# Designing a minibinder against a streptococcal barstar-domain protein

The target was a barstar (barnase inhibitor) domain-containing protein from Streptococcus.

Target sequence: MNIFKTISMVEKKEIIFNIPEKACILTLNGKLLQDKDSAINYICQSFQIERKVTNWAGLRDVLSDSYWIKNDITYVFFTNQQCIFSSNSDFRQILLSILKDTVKWWDRDVEKYVVEGKKKSFNVYLVD

Starting binder: LLLLSGSSRAERREELREEIKDEIDPIIDRIEEEVPPSPESYRAVARIYRALKRAVDRLLGGSGSSSSAAAAAQ

Predicted structure:
């Protein structure tokens, strides 16, 4: 079961200690997620997605694509999570919905909709 | 249409496919500005985005469309 959860920094340290050596660990600073265009670019750069992505629909699409997710196990930590779109609650909810939908996509939906689709462990933690 | 000389027919088709898909983005950008800013609205816009990309793939044909199948569910 893939995880989408808000955690403390103490909990983050405990989780990281138990992450398998083969896992991909991605950390993004929530303070850098303040503007739509720069946030999308920052996420894509952090995930090493080289495709041009300019809108929320494009972001949702690329995160669901097997092209970018090269590891069977991925852990994403968004630090300073309360700073994520702190001045735009609508964009905060849109980004969080994209991340939640991506967690569900790799957990179960990819096998339902993609020929020979393979589940991935894709986990997102919002860190206080 | 496309002015990319020196390419094979398959390469020209692939370049045309990507150029058409790039033209979808400005349309989606405008739609995202016009719809209510909610998760439900943006899921609907994402479905339109993927339907357009699938239509382009279907009309132009060719290889390398496995990622399009992955996108169909969202």
């Amino acid at each position: 079961m893939n995880i989408f959860k808000t955690i403390s920094m103490v909990e983050k340290k405990e989780i990281i200690f138990n992450i398998p050596e083969k896992a991909c660990i991605l950390t993004l600073n929530g303070k850098l997620l303040q503007d739509k265009d720069s946030a999308i670019n920052y996420i894509c750069q952090s995930f090493q997605i080289e495709r041009k992505v300019t809108n929320w629909a494009g972001l949702r699409d690329v995160l669901s694509d097997s092209y970018w997710i090269k590891n069977d196990i991925t852990y994403v930590f968004f630090t300073n999570q309360q700073c994520i779109f702190s001045s735009n609650s609508d964009f905060r909810q849109i980004l969080l919905s994209i991340l939640k939908d991506t967690v569900k996509w790799w957990d179960r939906d990819v096998e339902k909709y993609v020929v020979e689709g393979k589940k991935k462990s894709f986990n997102v933690y919002l860190v206080d | 249409l496309l002015l990319l000389s020196g390419s094979s027919r398959a390469e020209r088709r692939e370049e045309l496919r990507e150029e058409i898909k790039d033209e979808i983005d400005p349309i989606i950008d405008r739609i995202e500005e016009e719809v209510p800013p909610s998760p439900e609205s943006y899921r609907a816009v994402a479905r339109i985005y993927r339907a357009l990309k699938r239509a382009v793939d279907r009309l132009l044909g060719g290889s390398g469309s496995s990622s399009s199948a992955a996108a169909a569910a969202q």

None of these binders was made or tested, so every structure and binding effect is a prediction.

1. The first design changed the binder's K to Y at position 53 and A to I at position 70. K53, in helix 2, formed a salt bridge with target D61 near the like-charged R51; A70, in the C-terminal tail, grazed target W105 and V114. With these edits, the binder likely ranked far below the baseline, the starting sequence. No reliable pose emerged, leaving either the lost charge or the bulkier tail as a possible cause.

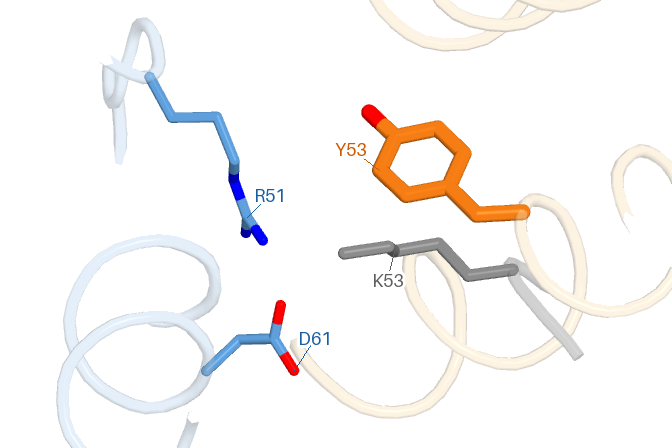
K to Y at position 53, overlaid on the baseline pose near target R51 and D61, with the old side chain gray, the new one orange and target residues blue. Throughout, dashed lines are the polar contacts of just the one model drawn; the description keeps to bonds found in a majority of the models.

2. Next came S to E at position 38 and R to F at position 43. S38, in the loop between the helices, brushed target I94; R43, in helix 2, paired with target D101 near R60. Our model estimated that the edits greatly diminished binding. It could not place the binder confidently. Phenylalanine cannot form a salt bridge, and glutamate may have suited the nonpolar I94 poorly.

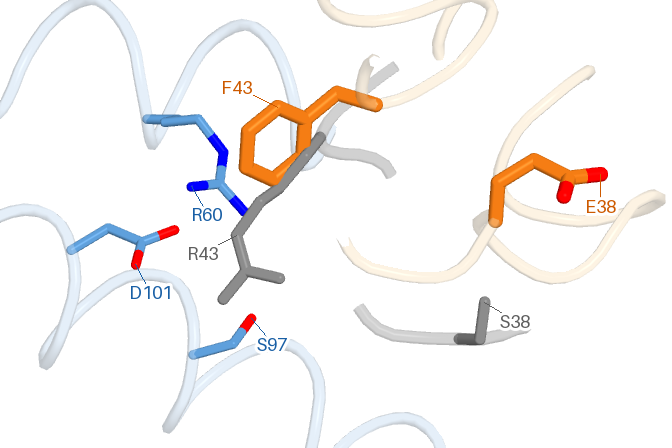
R to F at position 43 and S to E at position 38, overlaid near target R60, S97 and D101.

3. This design combined S to W at position 38, beside target I94, with Y to S at position 42, where the helix 2 tyrosine lay against target W56 and I94. The variant was predicted to bind much less avidly than the baseline. Its pose was uncertain. Tryptophan may have crowded the loop, or serine may have been too polar for this hydrophobic spot.

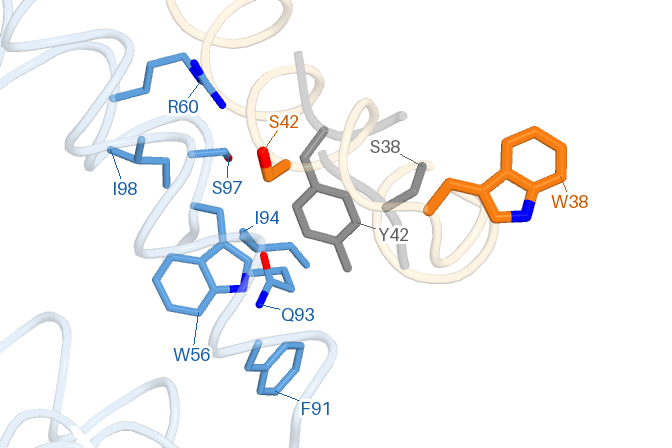
Y to S at position 42 and S to W at position 38, overlaid near target W56, F91 and I94.

4. The edits were E to S at position 32, P to K at position 39 and A to L at position 73. E32, in helix 1, bridged to target K36, lay against N55 and W56, and hydrogen-bonded to the backbone of W56 and A57. P39, starting helix 2, touched target Q93 and S97; A73 touched target Y113. With these edits, the binder likely ranked far below the baseline. No dependable pose resulted, plausibly because serine lacks glutamate's reach and charge.

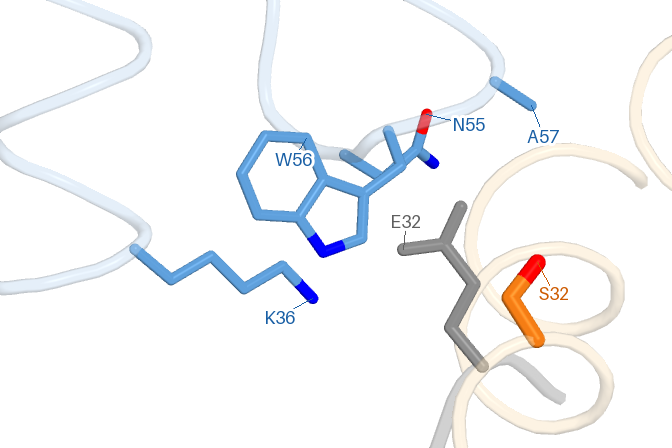
E to S at position 32, with target K36, N55, W56 and A57.

5. Here E to K at position 32 reversed the charge facing target K36, while Q to L at position 74 replaced the terminal residue resting on target W105. Our model estimated that binding fell sharply. The binder found no settled placement. Lysine would be expected to repel K36 and cannot accept backbone hydrogen bonds.

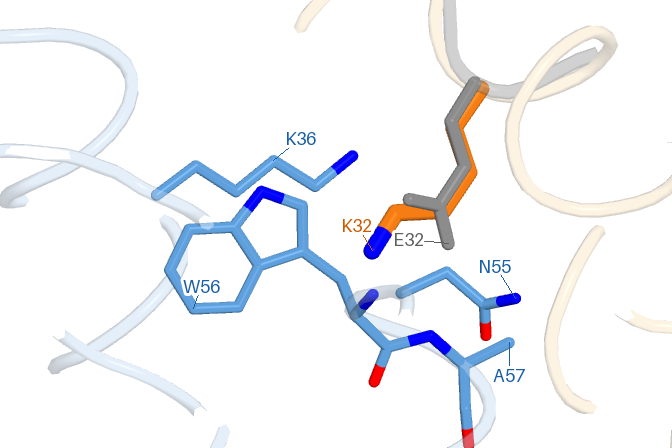
E to K at position 32, overlaid near target K36, W56 and A57.

6. The tail received S to R at position 67 and Q to P at position 74. S67 had no lasting target contact, while Q74 lay on target W105. The variant was predicted to bind more avidly than the baseline, and it became the new baseline. Neither new residue touched the target steadily, so their contacts did not explain the gain.

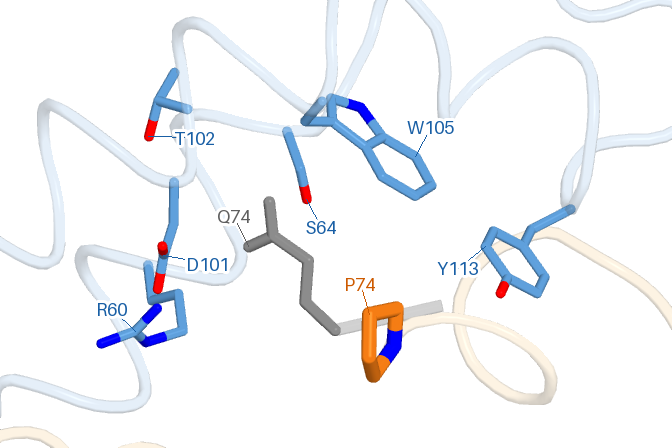
Q to P at position 74, with target R60, W105 and Y113.

7. The edits R to A at position 13, in helix 1, and S to D at position 66, in the tail, replaced residues without stable target contacts. With them, the binder likely ranked alongside the baseline, which was retained. The replacements also stayed clear of the target, which probably explains the tolerance.

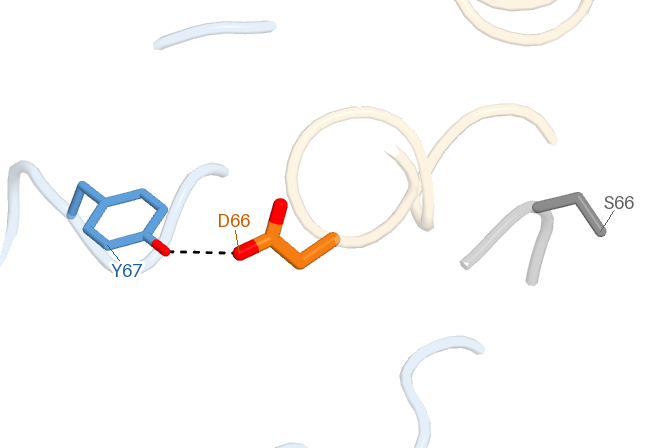
S to D at position 66 near target Y67, with the baseline overlaid on the new pose.

8. This design carried E to M at position 32, K to Q at position 53 and A to S at position 69. E32 and K53 paired with target K36 and D61, respectively; A69 skimmed target V114. Our model estimated a large loss of binding. No trustworthy pose remained. Methionine has roughly glutamate's length but lacks its carboxylate, and glutamine removed another charge pair.

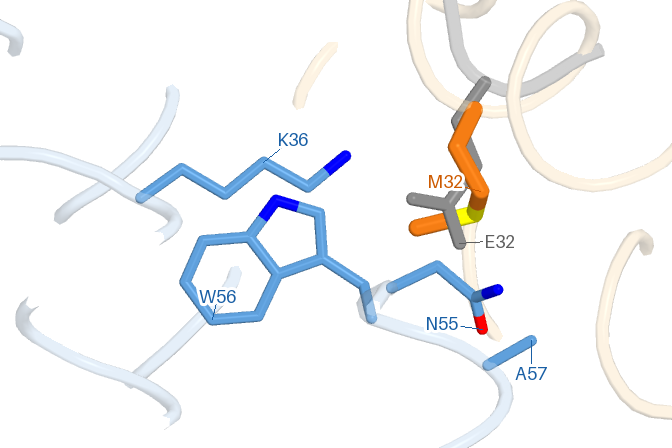
E to M at position 32, overlaid near target K36, N55 and W56.

9. The edits were D to S at position 25, P to A at position 39 and Y to F at position 49. D25, in helix 1, hydrogen-bonded to target N55, and P39 met target Q93 and S97. Y49, in helix 2, covered target A57, G58 and D61 and, in this baseline, hydrogen-bonded to R51. The variant was predicted to bind less avidly than the baseline. S25 bonded to target T54 and N55, but A39 only grazed target I94 and S97, and F49 kept its packing without the R51 bond. Either loss could have mattered.

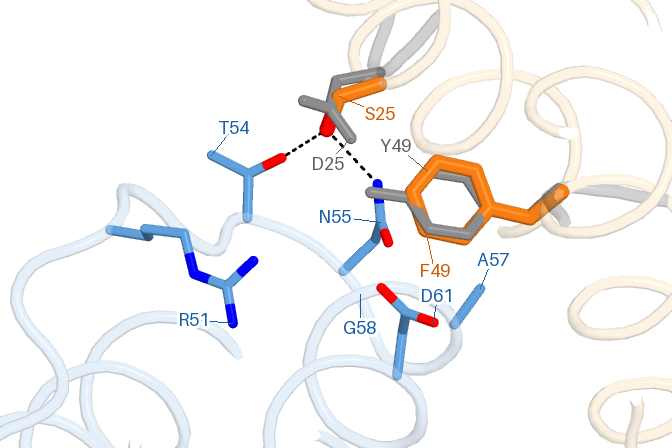
Y to F at position 49 and D to S at position 25, with target R51, T54, N55 and D61.

10. Next were S to F at position 38, near target I94, and P to L at position 39, against target Q93 and S97. With these edits, the binder likely ranked far below the baseline. Its placement was unresolved. Larger side chains may have disrupted the turn into helix 2, where proline's rigidity is often useful.

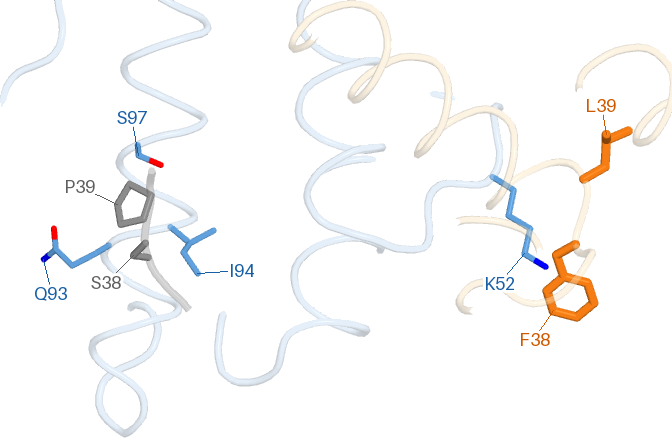
P to L at position 39 and S to F at position 38, overlaid near target Q93, I94 and S97.

11. This design paired D to N at position 25, the hydrogen-bond partner of target N55, with K to D at position 53, the salt-bridge partner of target D61. Our model estimated that the pair severely weakened binding. No convincing pose appeared. Asparagine can still hydrogen-bond, so an acid facing D61 seemed the likelier cause.

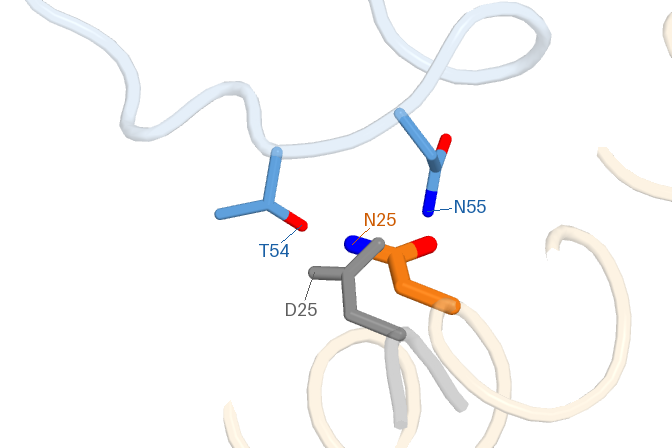
D to N at position 25, with target T54 and N55.

12. The edits were D to A at position 25, A to M at position 69 and A to T at position 72. D25 bonded to target N55, A69 brushed target V114, and A72 rested on target Y113. The variant was expected to bind about as well as the baseline and was not adopted. A25 bonded to N55 through its backbone, and M69 lay against target W105 and V114. However, T72 only skimmed Y113, and binder Y49 lost its packing on target D61. Gains and losses may have cancelled.

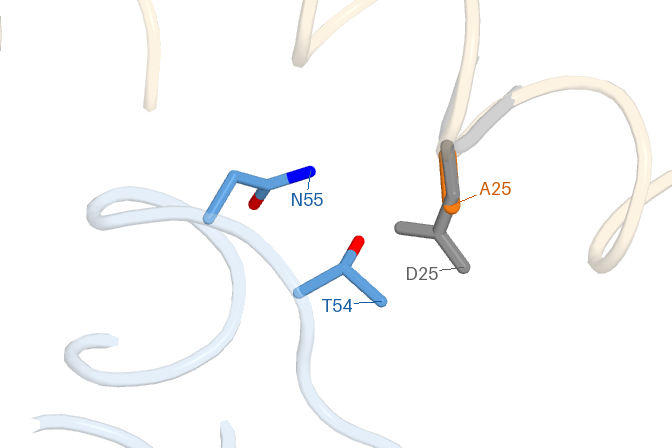
D to A at position 25, with target T54 and N55.

13. This design introduced P to W at position 37, R to W at position 43 and P to W at position 74. P37, in the connecting loop, touched target D90, R43 paired with target D101, and P74 had no steady partner. With these edits, the binder likely ranked alongside the baseline, which stayed. W37 reached target D90, Q93 and I94, while W74 spread across target R60, S64, D101, W105, D109 and Y113. W43 merely grazed R60, and helix 2 exchanged contacts with target W56 and A57 for others, including R60. The added aromatic surface perhaps only offset these losses and the missing salt bridge.

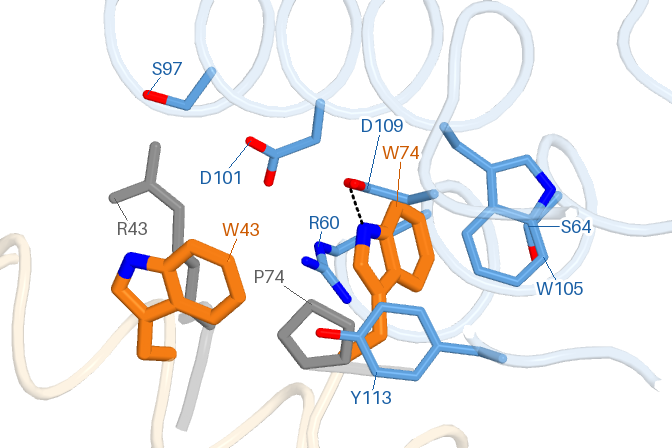
P to W at position 74 and R to W at position 43, with target R60, D101, W105 and Y113.

14. Next came I to L at position 28, in helix 1 against target N55, and P to M at position 37, against target D90. Our model estimated that the edits greatly diminished binding. L28 still met N55, but M37 only brushed target W56, D90, F91 and I94. Binder D25, P39 and Y49 lost contacts with target N55, S97 and G58, respectively. Despite a new salt bridge from binder E18 to target R51, the helices seemed less well seated.

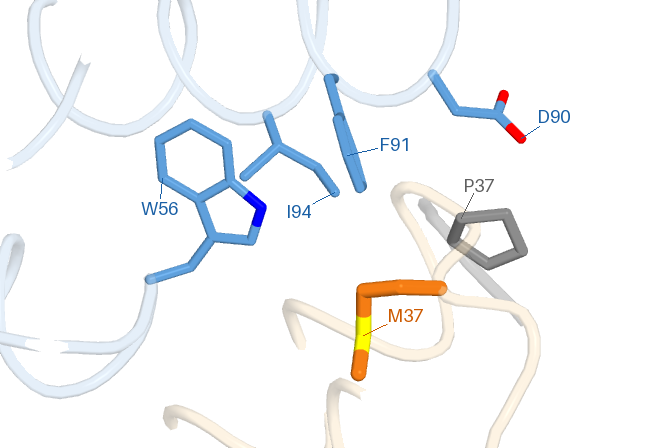
P to M at position 37, with target W56, D90, F91 and I94.

15. The edits were Y to A at position 42, A to L at position 71 and A to P at position 72. Y42 lay against target W56 and I94, A71 had no lasting contact, and A72 touched target Y113. The variant was predicted to bind more avidly than the baseline, and it took over that role. A42 kept I94, L71 grazed Y113, P72 settled on target W105, and binder P37 gained target F91. Alanine may have let the loop approach more closely, or proline may have steadied the tail.

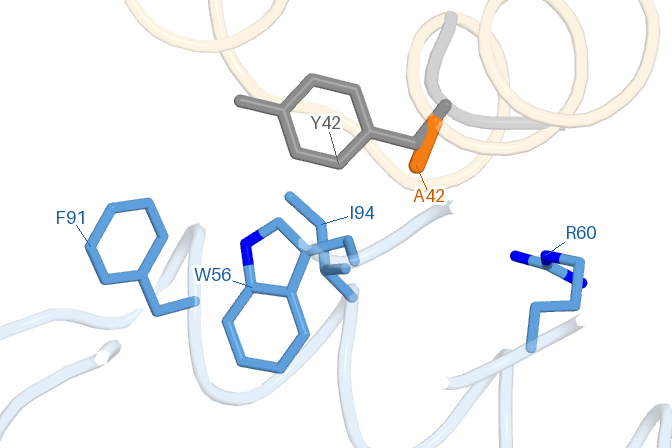
Y to A at position 42, with target W56, F91 and I94.

16. This design combined E to D at position 32, which engaged target K36 and the W56 and A57 backbone, with K to Y at position 53, opposite target D61. With these edits, the binder likely ranked far below the baseline. No reliable pose formed. Aspartate kept the charge but may have been too short to reach all of glutamate's partners.

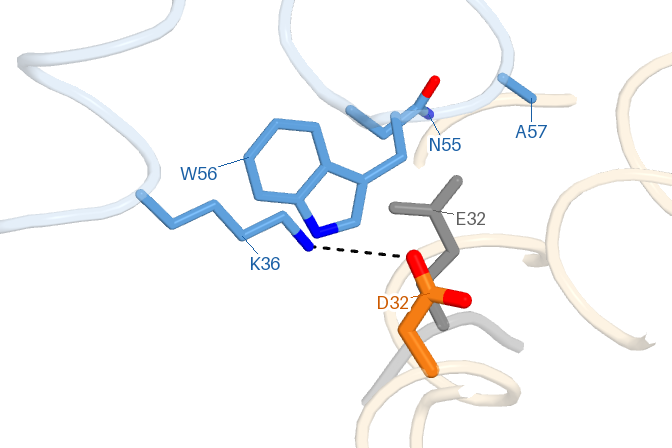
E to D at position 32, with target K36, W56 and A57.

17. Here I to M at position 28 accompanied P to L at position 72, replacing residues that rested on target N55 and W105, respectively. Our model estimated a steep drop in binding. M28 only skimmed N55, and L72 had no stable contact. Binder D25 lost its N55 bond, and binder R50 its salt bridge to target D61. Isoleucine's branched shape may have helped position helix 1, though the tail edit could also have contributed.

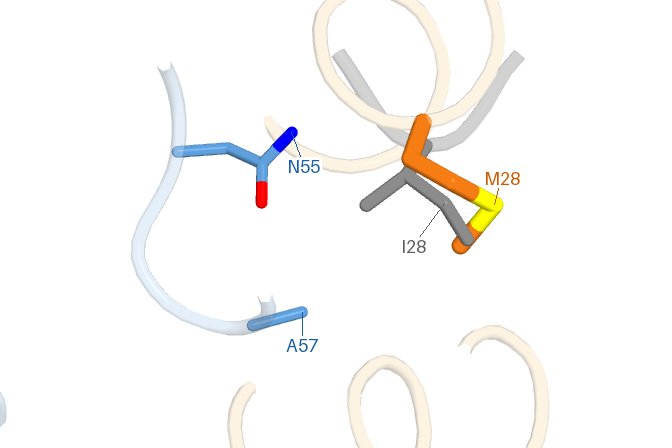
I to M at position 28, with target N55 and A57.

18. The edits were K to Y at position 53, which paired with target D61, and S to P at position 68, which had no steady partner. The variant was expected to bind about as well as the baseline, which was kept. Y53 made no lasting contact and binder D25 lost its bond to target N55, while P68 lay on target W105 and V114. That packing may have compensated. Tyrosine at 53 was therefore unlikely to explain designs 1 and 16 by itself.

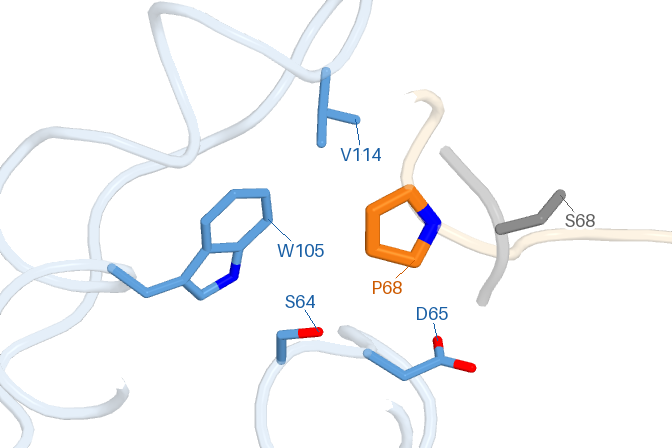
S to P at position 68 near target W105 and V114, with the baseline overlaid on the new pose.

19. This design carried A to Y at position 42, S to P at position 68 and P to L at position 72. A42 touched target I94, S68 had no stable contact, and P72 lay on target W105. With these edits, the binder likely ranked below the baseline. Y42 regained target W56 and P68 met target V114, but L72 made no steady contact and binder P37 lost target F91. This reversal supported the reading of design 15 without separating positions 42 and 72.

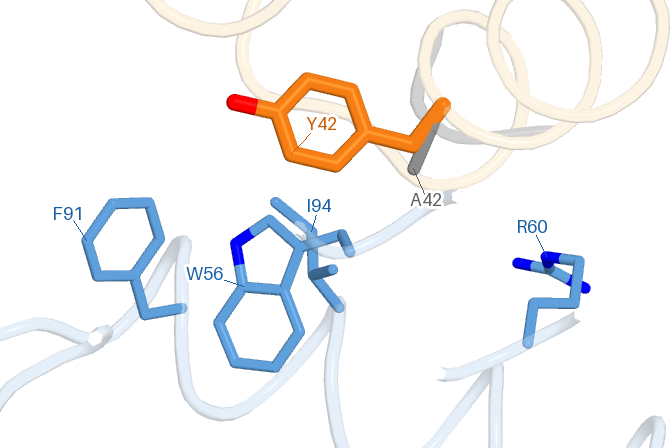
A to Y at position 42, with target W56, F91 and I94.

The best binder was design 15, predicted to bind far better than the start, with a confidently modelled interface. It carried forward the edits of designs 6 and 15, giving A42, R67, L71, P72 and P74.

Final binder: LLLLSGSSRAERREELREEIKDEIDPIIDRIEEEVPPSPESARAVARIYRALKRAVDRLLGGSGSSRSAALPAP

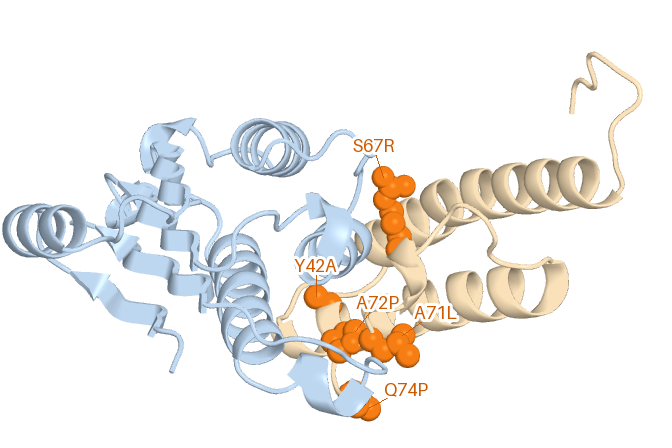
The final complex, with the target pale blue, the binder pale orange and side chains differing from the start as orange spheres.

Because edits always came in groups, the preferences at single positions remain inferences. On helix 1, the predictions favored glutamate at 32, reaching target K36 and the W56 and A57 backbone; every design replacing it lost its pose. They also favored isoleucine at 28 against target N55, flanked by hydrogen bonds from binder D25 and D29, although position 25 tolerated alanine.

Around the turn, they favored a compact surface against target D90, F91, Q93, I94 and S97: proline at 37 and 39, serine at 38 and alanine at 42. Along helix 2, they favored alanine at 46 against target A57, tyrosine at 49 with its hydroxyl toward target R51, and basic residues at 43, 50 and 53 facing target D101 and D61. The charges at 43 and 53 could be spared in designs that added packing elsewhere. In the tail, they favored proline at 72 on target W105, with alanine at 73 on Y113.

The predictions argued against larger residues at 38 or 39, leucine or methionine at 28, an acid at 53, leucine at 72, and adding bulk simply to gain contacts.